# Designing a minibinder for a Pradovirus rhodanese domain

A tyrosine sits among hydrophobic and charged side chains on a helical face of the target, a rhodanese domain-containing protein from Pradovirus. A 90-residue minibinder lies against this face.

Target sequence: MIHDNSAIHDARLSEIAAMLKEQGFKNVGIFKSGSAYYGRENPPDYDIVVRLLNCNLSNWIGLMKDLGWSDCAEDAGCIPIGGDGRTPGYGQVWCSVRKDDVNIIATTEDVWFYREQAATELVRKFASEEGEPLPKEEVIELFRLVRDGKEAG

Starting binder: MKKFEDEEELKKFIKKVLKEFAEEIEEEEEDEESFESIKKSIKEHVKAVYRLFKKLAKFMGKEELEEYIKRFLKVVSKILRRRRRRRRRR

Folding the sequences together gives this model.
């Protein structure tokens, strides 16, 4: 069964877009993603993916903490900015911050952003065609292959 | 880095790869109905994200994007075949 969460999801997206504009960000890319977008009933949160230009993700997390957002939660595939503190900061291209029922996934990389959007739209289309969300392992496989360019294993 | 020159070149490449993929699928599918169904669905998935391929073309080299599009088609095909097998067992 596919649930239409767009009313709430769009409201959250509009709030985030307004906040980003208030903070002085320009030419922000933004789209809806996550289980709410794929049609899950009673989604635990609403994912918003943003592309930030001329921005450092460390400074972004600092700004968001000052605004009351918690830093990256323990999400699959999420690596905090600067890595694990033992590895130089290479390879970190996105981060996650959360507040209330919103999860903002931010990147400074155009290629990652559009690959993430392609994977998102593919998952949503599969769910729509089947009349139910994809199993989680297929969603993970799809994102690893389409977004990251890696075999699922 | 060499990039796709325009949208027409990108469309030609996608059509070429879709044709090559259709030949591969035809060899693997047992009947014409299954083959045509999967072929149609693959085209619909490409159509749904075509705008994003155009966006990527502005940032990725031509060879890199070609490889990405081929991987996209393989993933779509793999998932479609897996779901069809599951439905037949119901």

All structures and binding changes here are computed, not measured in the lab. Each design is compared with the baseline, the best binder so far. Substituted residues belong to the binder, and the residues they touch belong to the target.

## Design 1

Leu52, in helix 2, rests on Gln117 and Ala118, and loop residue Met60 on Val111. Could L52V + M60Q cost the binder some grip?

Prediction: No, the grip tightens, and this becomes the baseline.

Val52 keeps leucine's partners and adds Tyr114. Gln60 still meets Val111, and its amide hydrogen-bonds to Arg115. Either could explain the gain.

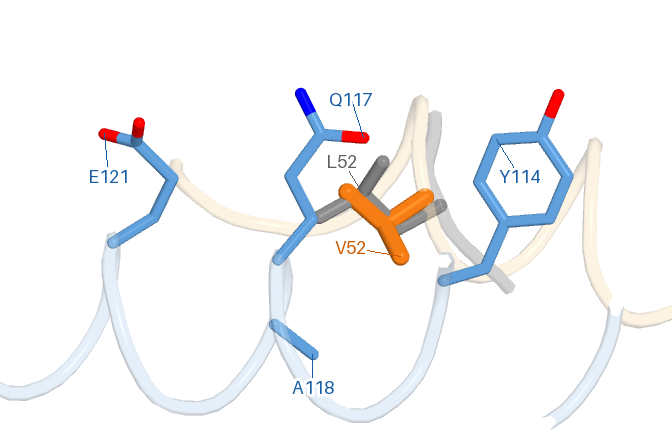
L52V beside target Tyr114, Gln117, Ala118 and Glu121, with the old side chain gray, the new orange and the target blue. Here and below, any dashes link polar atoms that lie close in one sampled model; the discussion ignores those that don't recur across predictions.

## Design 2

Leu56, in helix 2, lies against Val111, Tyr114 and Arg115. Arg82, in helix 3, forms salt bridges with Glu138 and Glu141. Does L56I + R82Y hurt binding?

Prediction: Yes, badly.

Ile56 loses Val111, and Tyr82 only grazes Glu138. Altered branching and lost charge pairing may both matter.

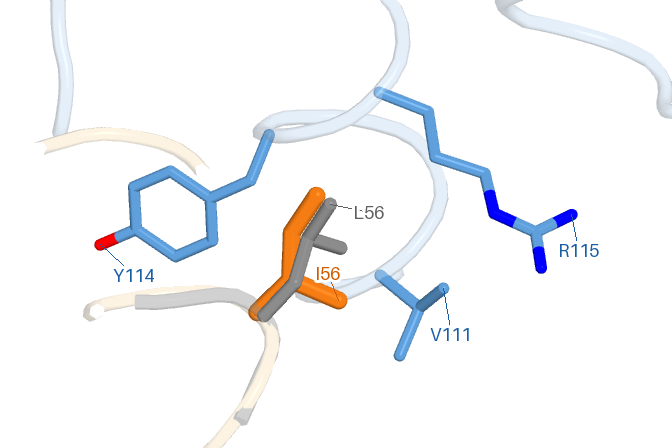
L56I with target Val111, Tyr114 and Arg115.

## Design 3

Glu44, in helix 2, sits near the like-charged Glu129. Ile79, in helix 3, contacts Phe126 and Leu142. Which way, if any, would E44V + I79V move binding?

Prediction: It stays about level, and the baseline stands.

Val44 meets Lys125, while the shorter Val79 keeps only Phe126. Relieved repulsion may offset lost packing, or neither may matter much.

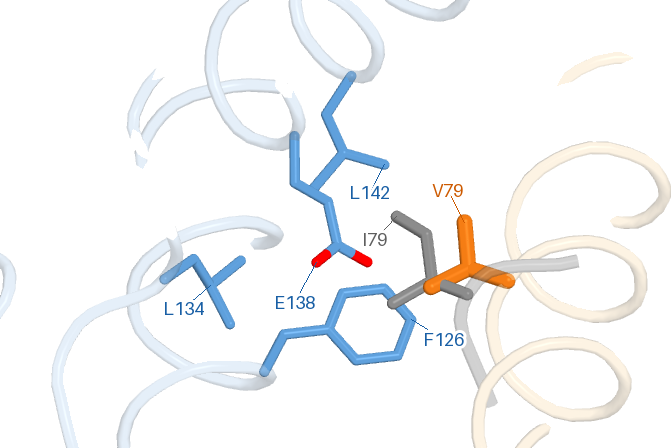
I79V with target Phe126, Leu134, Glu138 and Leu142.

## Design 4

Ala48, in helix 2, touches Lys125. In helix 3, Val75 touches Leu145, and Tyr68 lies on Arg115 and Val146, hydrogen-bonding to the latter's backbone. Does A48V + Y68F + V75T make a better or a worse binder?

Prediction: A better binder, and the new baseline.

Val48 adds Glu121, Thr75 adds Val146, and Phe68 gives up the hydrogen bond but reaches Ala118. Binder Arg71 now bonds to the Val146 backbone. Closer packing plausibly helps, though no substitution can be credited alone.

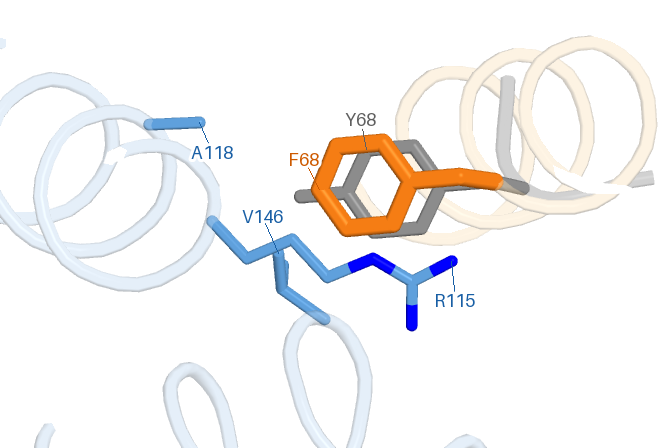
Y68F with target Arg115, Ala118 and Val146.

## Design 5

Leu56 nestles among Val111, Tyr114 and Arg115. What does L56Y do to the interaction?

Prediction: It loosens it greatly.

Tyr56 retains only Val111. The long, rigid ring probably cannot fit where leucine does.

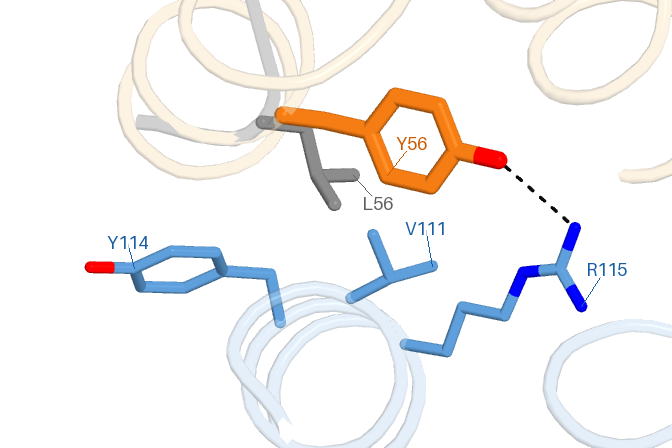
L56Y with target Val111, Tyr114 and Arg115.

## Design 6

Phe68 covers Arg115, Ala118 and Val146. Is F68P a gain or a loss for binding?

Prediction: Seemingly a large loss.

Pro68 reaches only Arg115, and binder Arg71 and Phe72 lose their hold on Val146. Proline likely leaves a gap and may also distort helix 3.

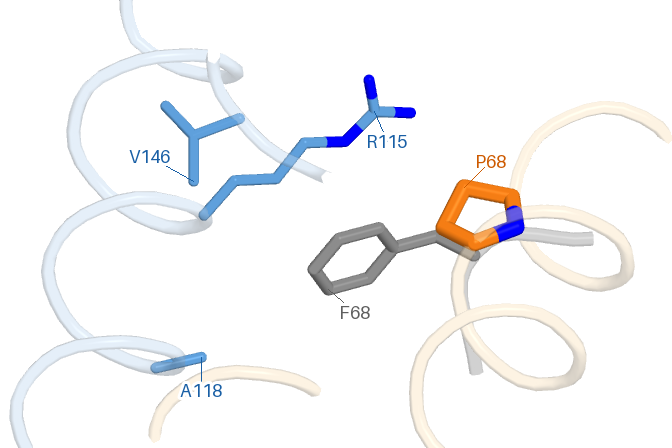
F68P with target Arg115, Ala118 and Val146.

## Design 7

Lys55, in helix 2, leans on Tyr114, Leu56 on Val111, Tyr114 and Arg115, and Val76, in helix 3, on Leu122. Could K55L + L56N + V76W weaken the grip?

Prediction: Yes, the grip loosens sharply.

The binder shifts. Leu55 adds Arg115 and Trp76 adds Phe126, while Asn56 trades its packing for a hydrogen bond to Arg115. Lost hydrophobic contact and tryptophan's bulk are both suspects.

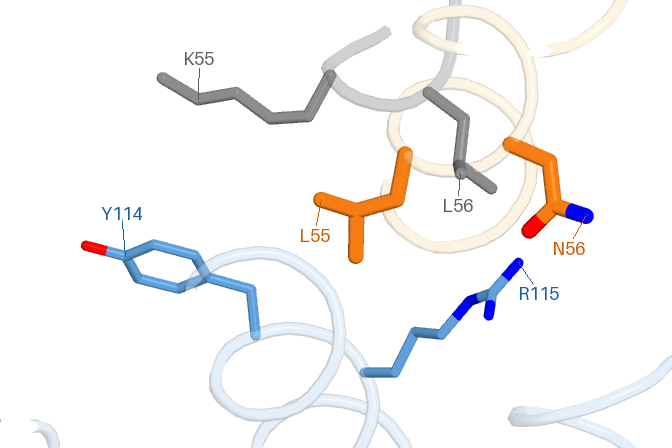
L56N and K55L with target Tyr114 and Arg115, the old binder laid onto the new pose.

## Design 8

Along helix 3, Lys78 pairs with Glu151 and Arg82 with Glu141, while Arg86 has no lasting partner. Does K78Q + R82A + R86T harm binding?

Prediction: Yes, severely.

None of the neutral replacements holds a stable contact. This acidic patch appears to need positive charge opposite it.

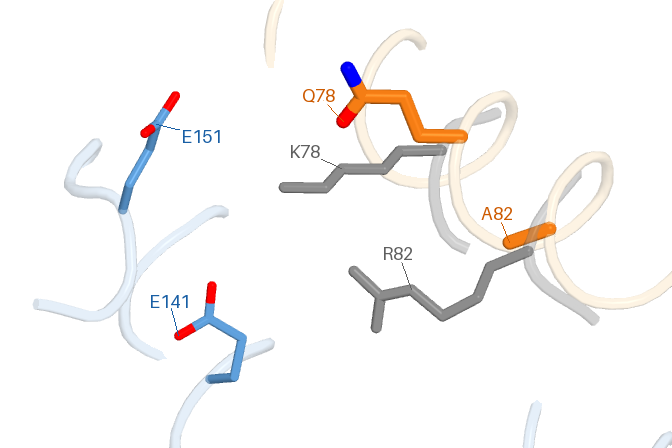
K78Q and R82A with target Glu141 and Glu151.

## Design 9

In helix 3, Glu64 brushes Arg115. Arg71, despite lying near that same positive residue, hydrogen-bonds to the Leu145 and Val146 backbone and rests on Leu145 and Gly149. In what direction would E64L + R71L move binding?

Prediction: Steeply downward.

Leu64 still only brushes Arg115, and Leu71 keeps just Leu145. Leucine's side chain cannot donate hydrogen bonds, which probably costs more than removing the repulsion saves.

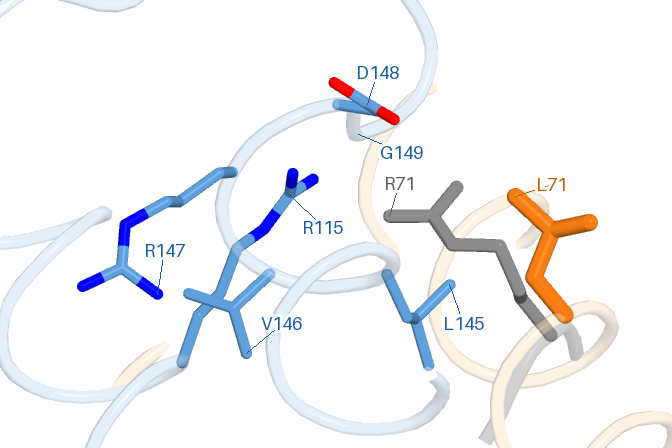
R71L with target Arg115 and the stretch from Leu145 to Gly149.

## Design 10

Phe68 spans Arg115, Ala118 and Val146. Farther along helix 3, Leu80 and Arg83 contact Phe126, and Arg83 pairs with Glu130 and Glu138. Is the binder better or worse with F68V + L80N + R83N?

Prediction: Much worse.

Val68 scarcely reaches Arg115, Asn80 loses contact, and Asn83 touches and hydrogen-bonds to Glu130 alone. Losses of both packing and salt bridges likely contribute.

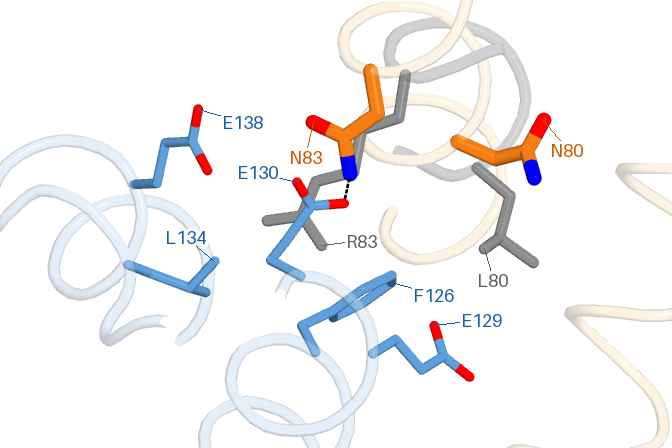
R83N and L80N with target Phe126, Glu129, Glu130, Leu134 and Glu138.

## Design 11

Near the end of helix 3, Arg86 has no regular partner and Arg87 pairs with Glu130. What does R86H + R87L do to the interaction?

Prediction: Nothing notable, and the baseline stands.

Neither new residue engages the target. The lost salt bridge may be dispensable because binder Arg83 also pairs with Glu130.

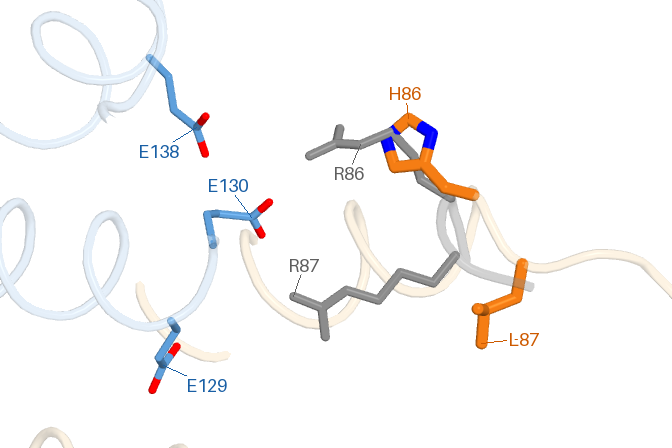
R87L and R86H with target Glu129, Glu130 and Glu138.

## Design 12

Lys55 lies along Tyr114. Would you call K55Q a gain or a loss?

Prediction: Seemingly a gain, and it becomes the baseline.

Gln55 keeps that packing and adds a hydrogen bond to Tyr114. The amide can donate or accept such bonds, which probably suits the tyrosine.

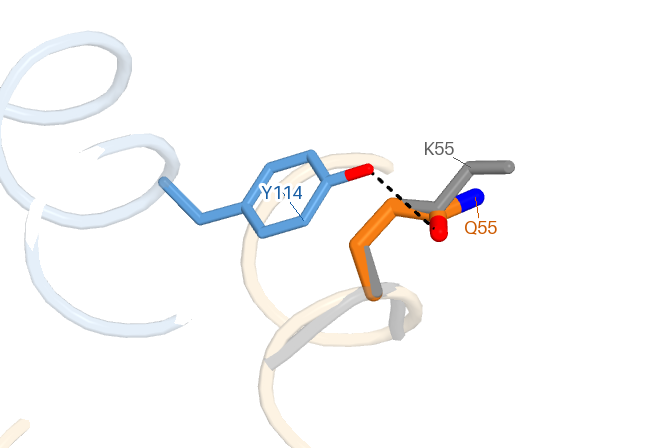
K55Q with target Tyr114.

## Design 13

His45, in helix 2, contacts Leu122, Lys125 and Phe126, and Leu56 contacts Val111, Tyr114 and Arg115. Lys74, in helix 3, has no steady partner. Could H45Y + L56G + K74N cost some grip?

Prediction: Yes, a great deal.

The binder repositions. Tyr45 loses Phe126, Gly56 hardly meets Val111 or Arg115, and Asn74 stays unengaged. Glycine probably leaves a hollow and weakens the helix, though Tyr45 may share the blame.

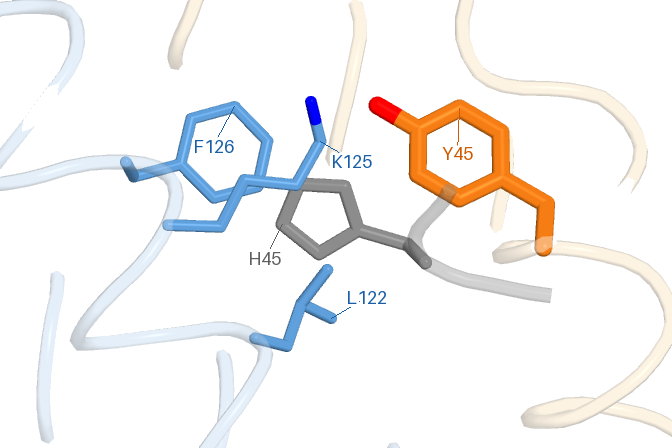
H45Y with target Leu122, Lys125 and Phe126, the old binder laid onto the new pose.

## Design 14

Loop residue Glu29 makes no stable target contact, while Leu56 meets Val111, Tyr114 and Arg115. Does E29V + L56Y hurt binding?

Prediction: Yes, heavily.

Val29 remains unengaged and Tyr56 just skims Arg115. The binder moves, pulling its Val52 off Tyr114, Gln117 and Ala118. Design 5 points to the tyrosine as the likely cause.

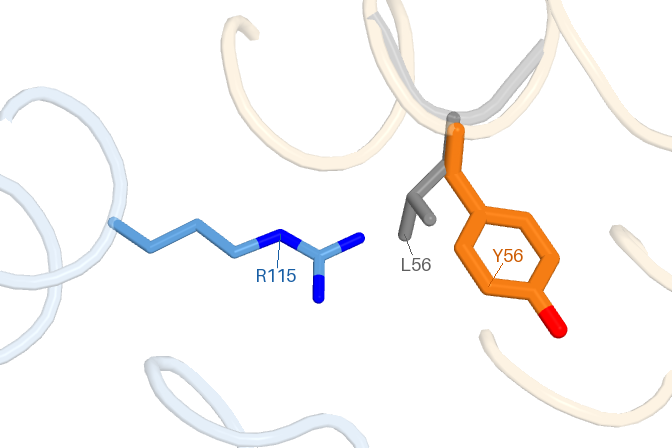
L56Y with target Arg115, the old binder laid onto the new pose.

## Design 15

Val49, in helix 2, touches Glu121, and Leu56 occupies its usual site by Val111, Tyr114 and Arg115. Which way would V49I + L56Y move binding?

Prediction: Far downward.

In a shifted pose, Ile49 meets Val146, and Tyr56 lies on Arg115 and Gly149, hydrogen-bonding to the glycine's backbone. These contacts apparently cannot replace the packing lost around Tyr114.

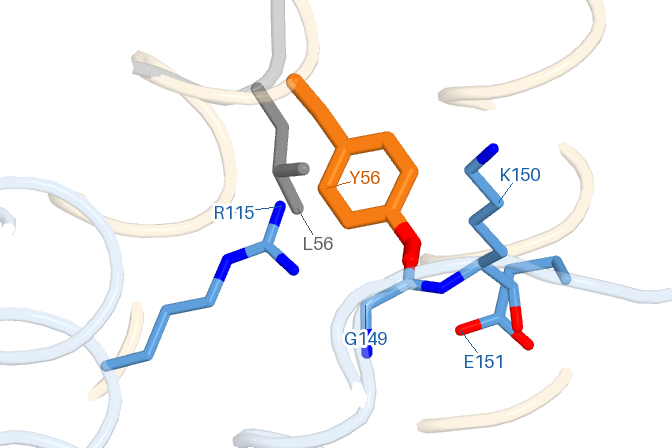
L56Y with target Arg115, Gly149, Lys150 and Glu151, the old binder laid onto the new pose.

## Design 16

Phe68 covers Arg115, Ala118 and Val146, Arg71 bonds to the Leu145 and Val146 backbone, and Arg82 pairs with Glu138 and Glu141. Does F68Y + R71I + R82Q make a better or a worse binder?

Prediction: A worse binder.

Tyr68 regains its bond to the Val146 backbone but loses Ala118. Ile71 touches only Gly149, and Gln82 disengages. The missing arginines are plausible causes, consistent with Designs 2, 8 and 9.

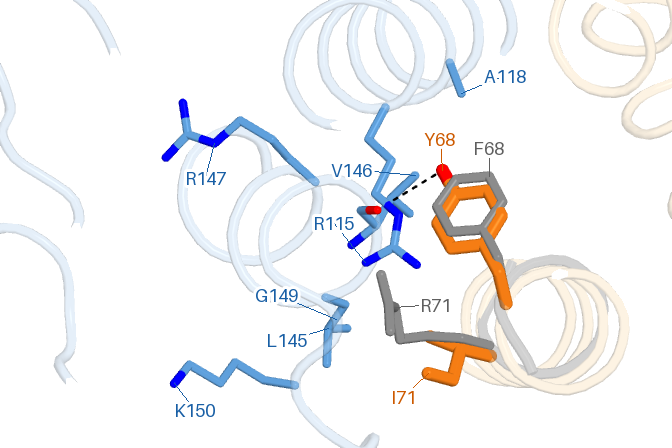
R71I and F68Y with target Arg115, Ala118, Leu145, Val146, Arg147, Gly149 and Lys150.

## What this target wants

The best overall is Design 12, carrying A48V + L52V + K55Q + M60Q + Y68F + V75T. It is predicted to bind far better than the starting binder, with a confidently modelled interface.

Final binder: MKKFEDEEELKKFIKKVLKEFAEEIEEEEEDEESFESIKKSIKEHVKVVYRVFKQLAKFQGKEELEEFIKRFLKTVSKILRRRRRRRRRR

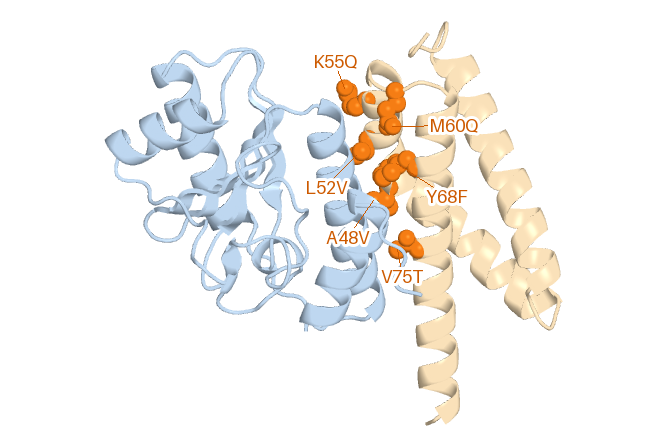
The final complex, target pale blue and binder pale orange, with side chains changed from the start as orange spheres.

On helix 2, the predictions favor leucine at binder position 56, against target Val111, Tyr114 and Arg115. Every replacement appears in a much poorer design, though only tyrosine is tested alone. They also favor glutamine at 55 for its hydrogen bond to Tyr114. Valines at 48 and 52, glutamine at 60 and threonine at 75 are supported only as parts of combinations.

On helix 3, they favor an aromatic ring at 68, preferably phenylalanine, over target Arg115, Ala118 and Val146. Binder Phe72, Val76, Ile79 and Leu80 continue the hydrophobic surface toward target Leu122 and Phe126. Evidence from combined substitutions supports keeping Arg71 for its backbone hydrogen bonds, and Lys78, Arg82 and Arg83 opposite the target's glutamates. Positions 44, 86 and 87 look more tolerant, as does valine at 79.

The predictions argue against replacing Leu56, putting proline or a small side chain at 68, making 71 hydrophobic, or stripping the positive charge from 78, 82 and 83.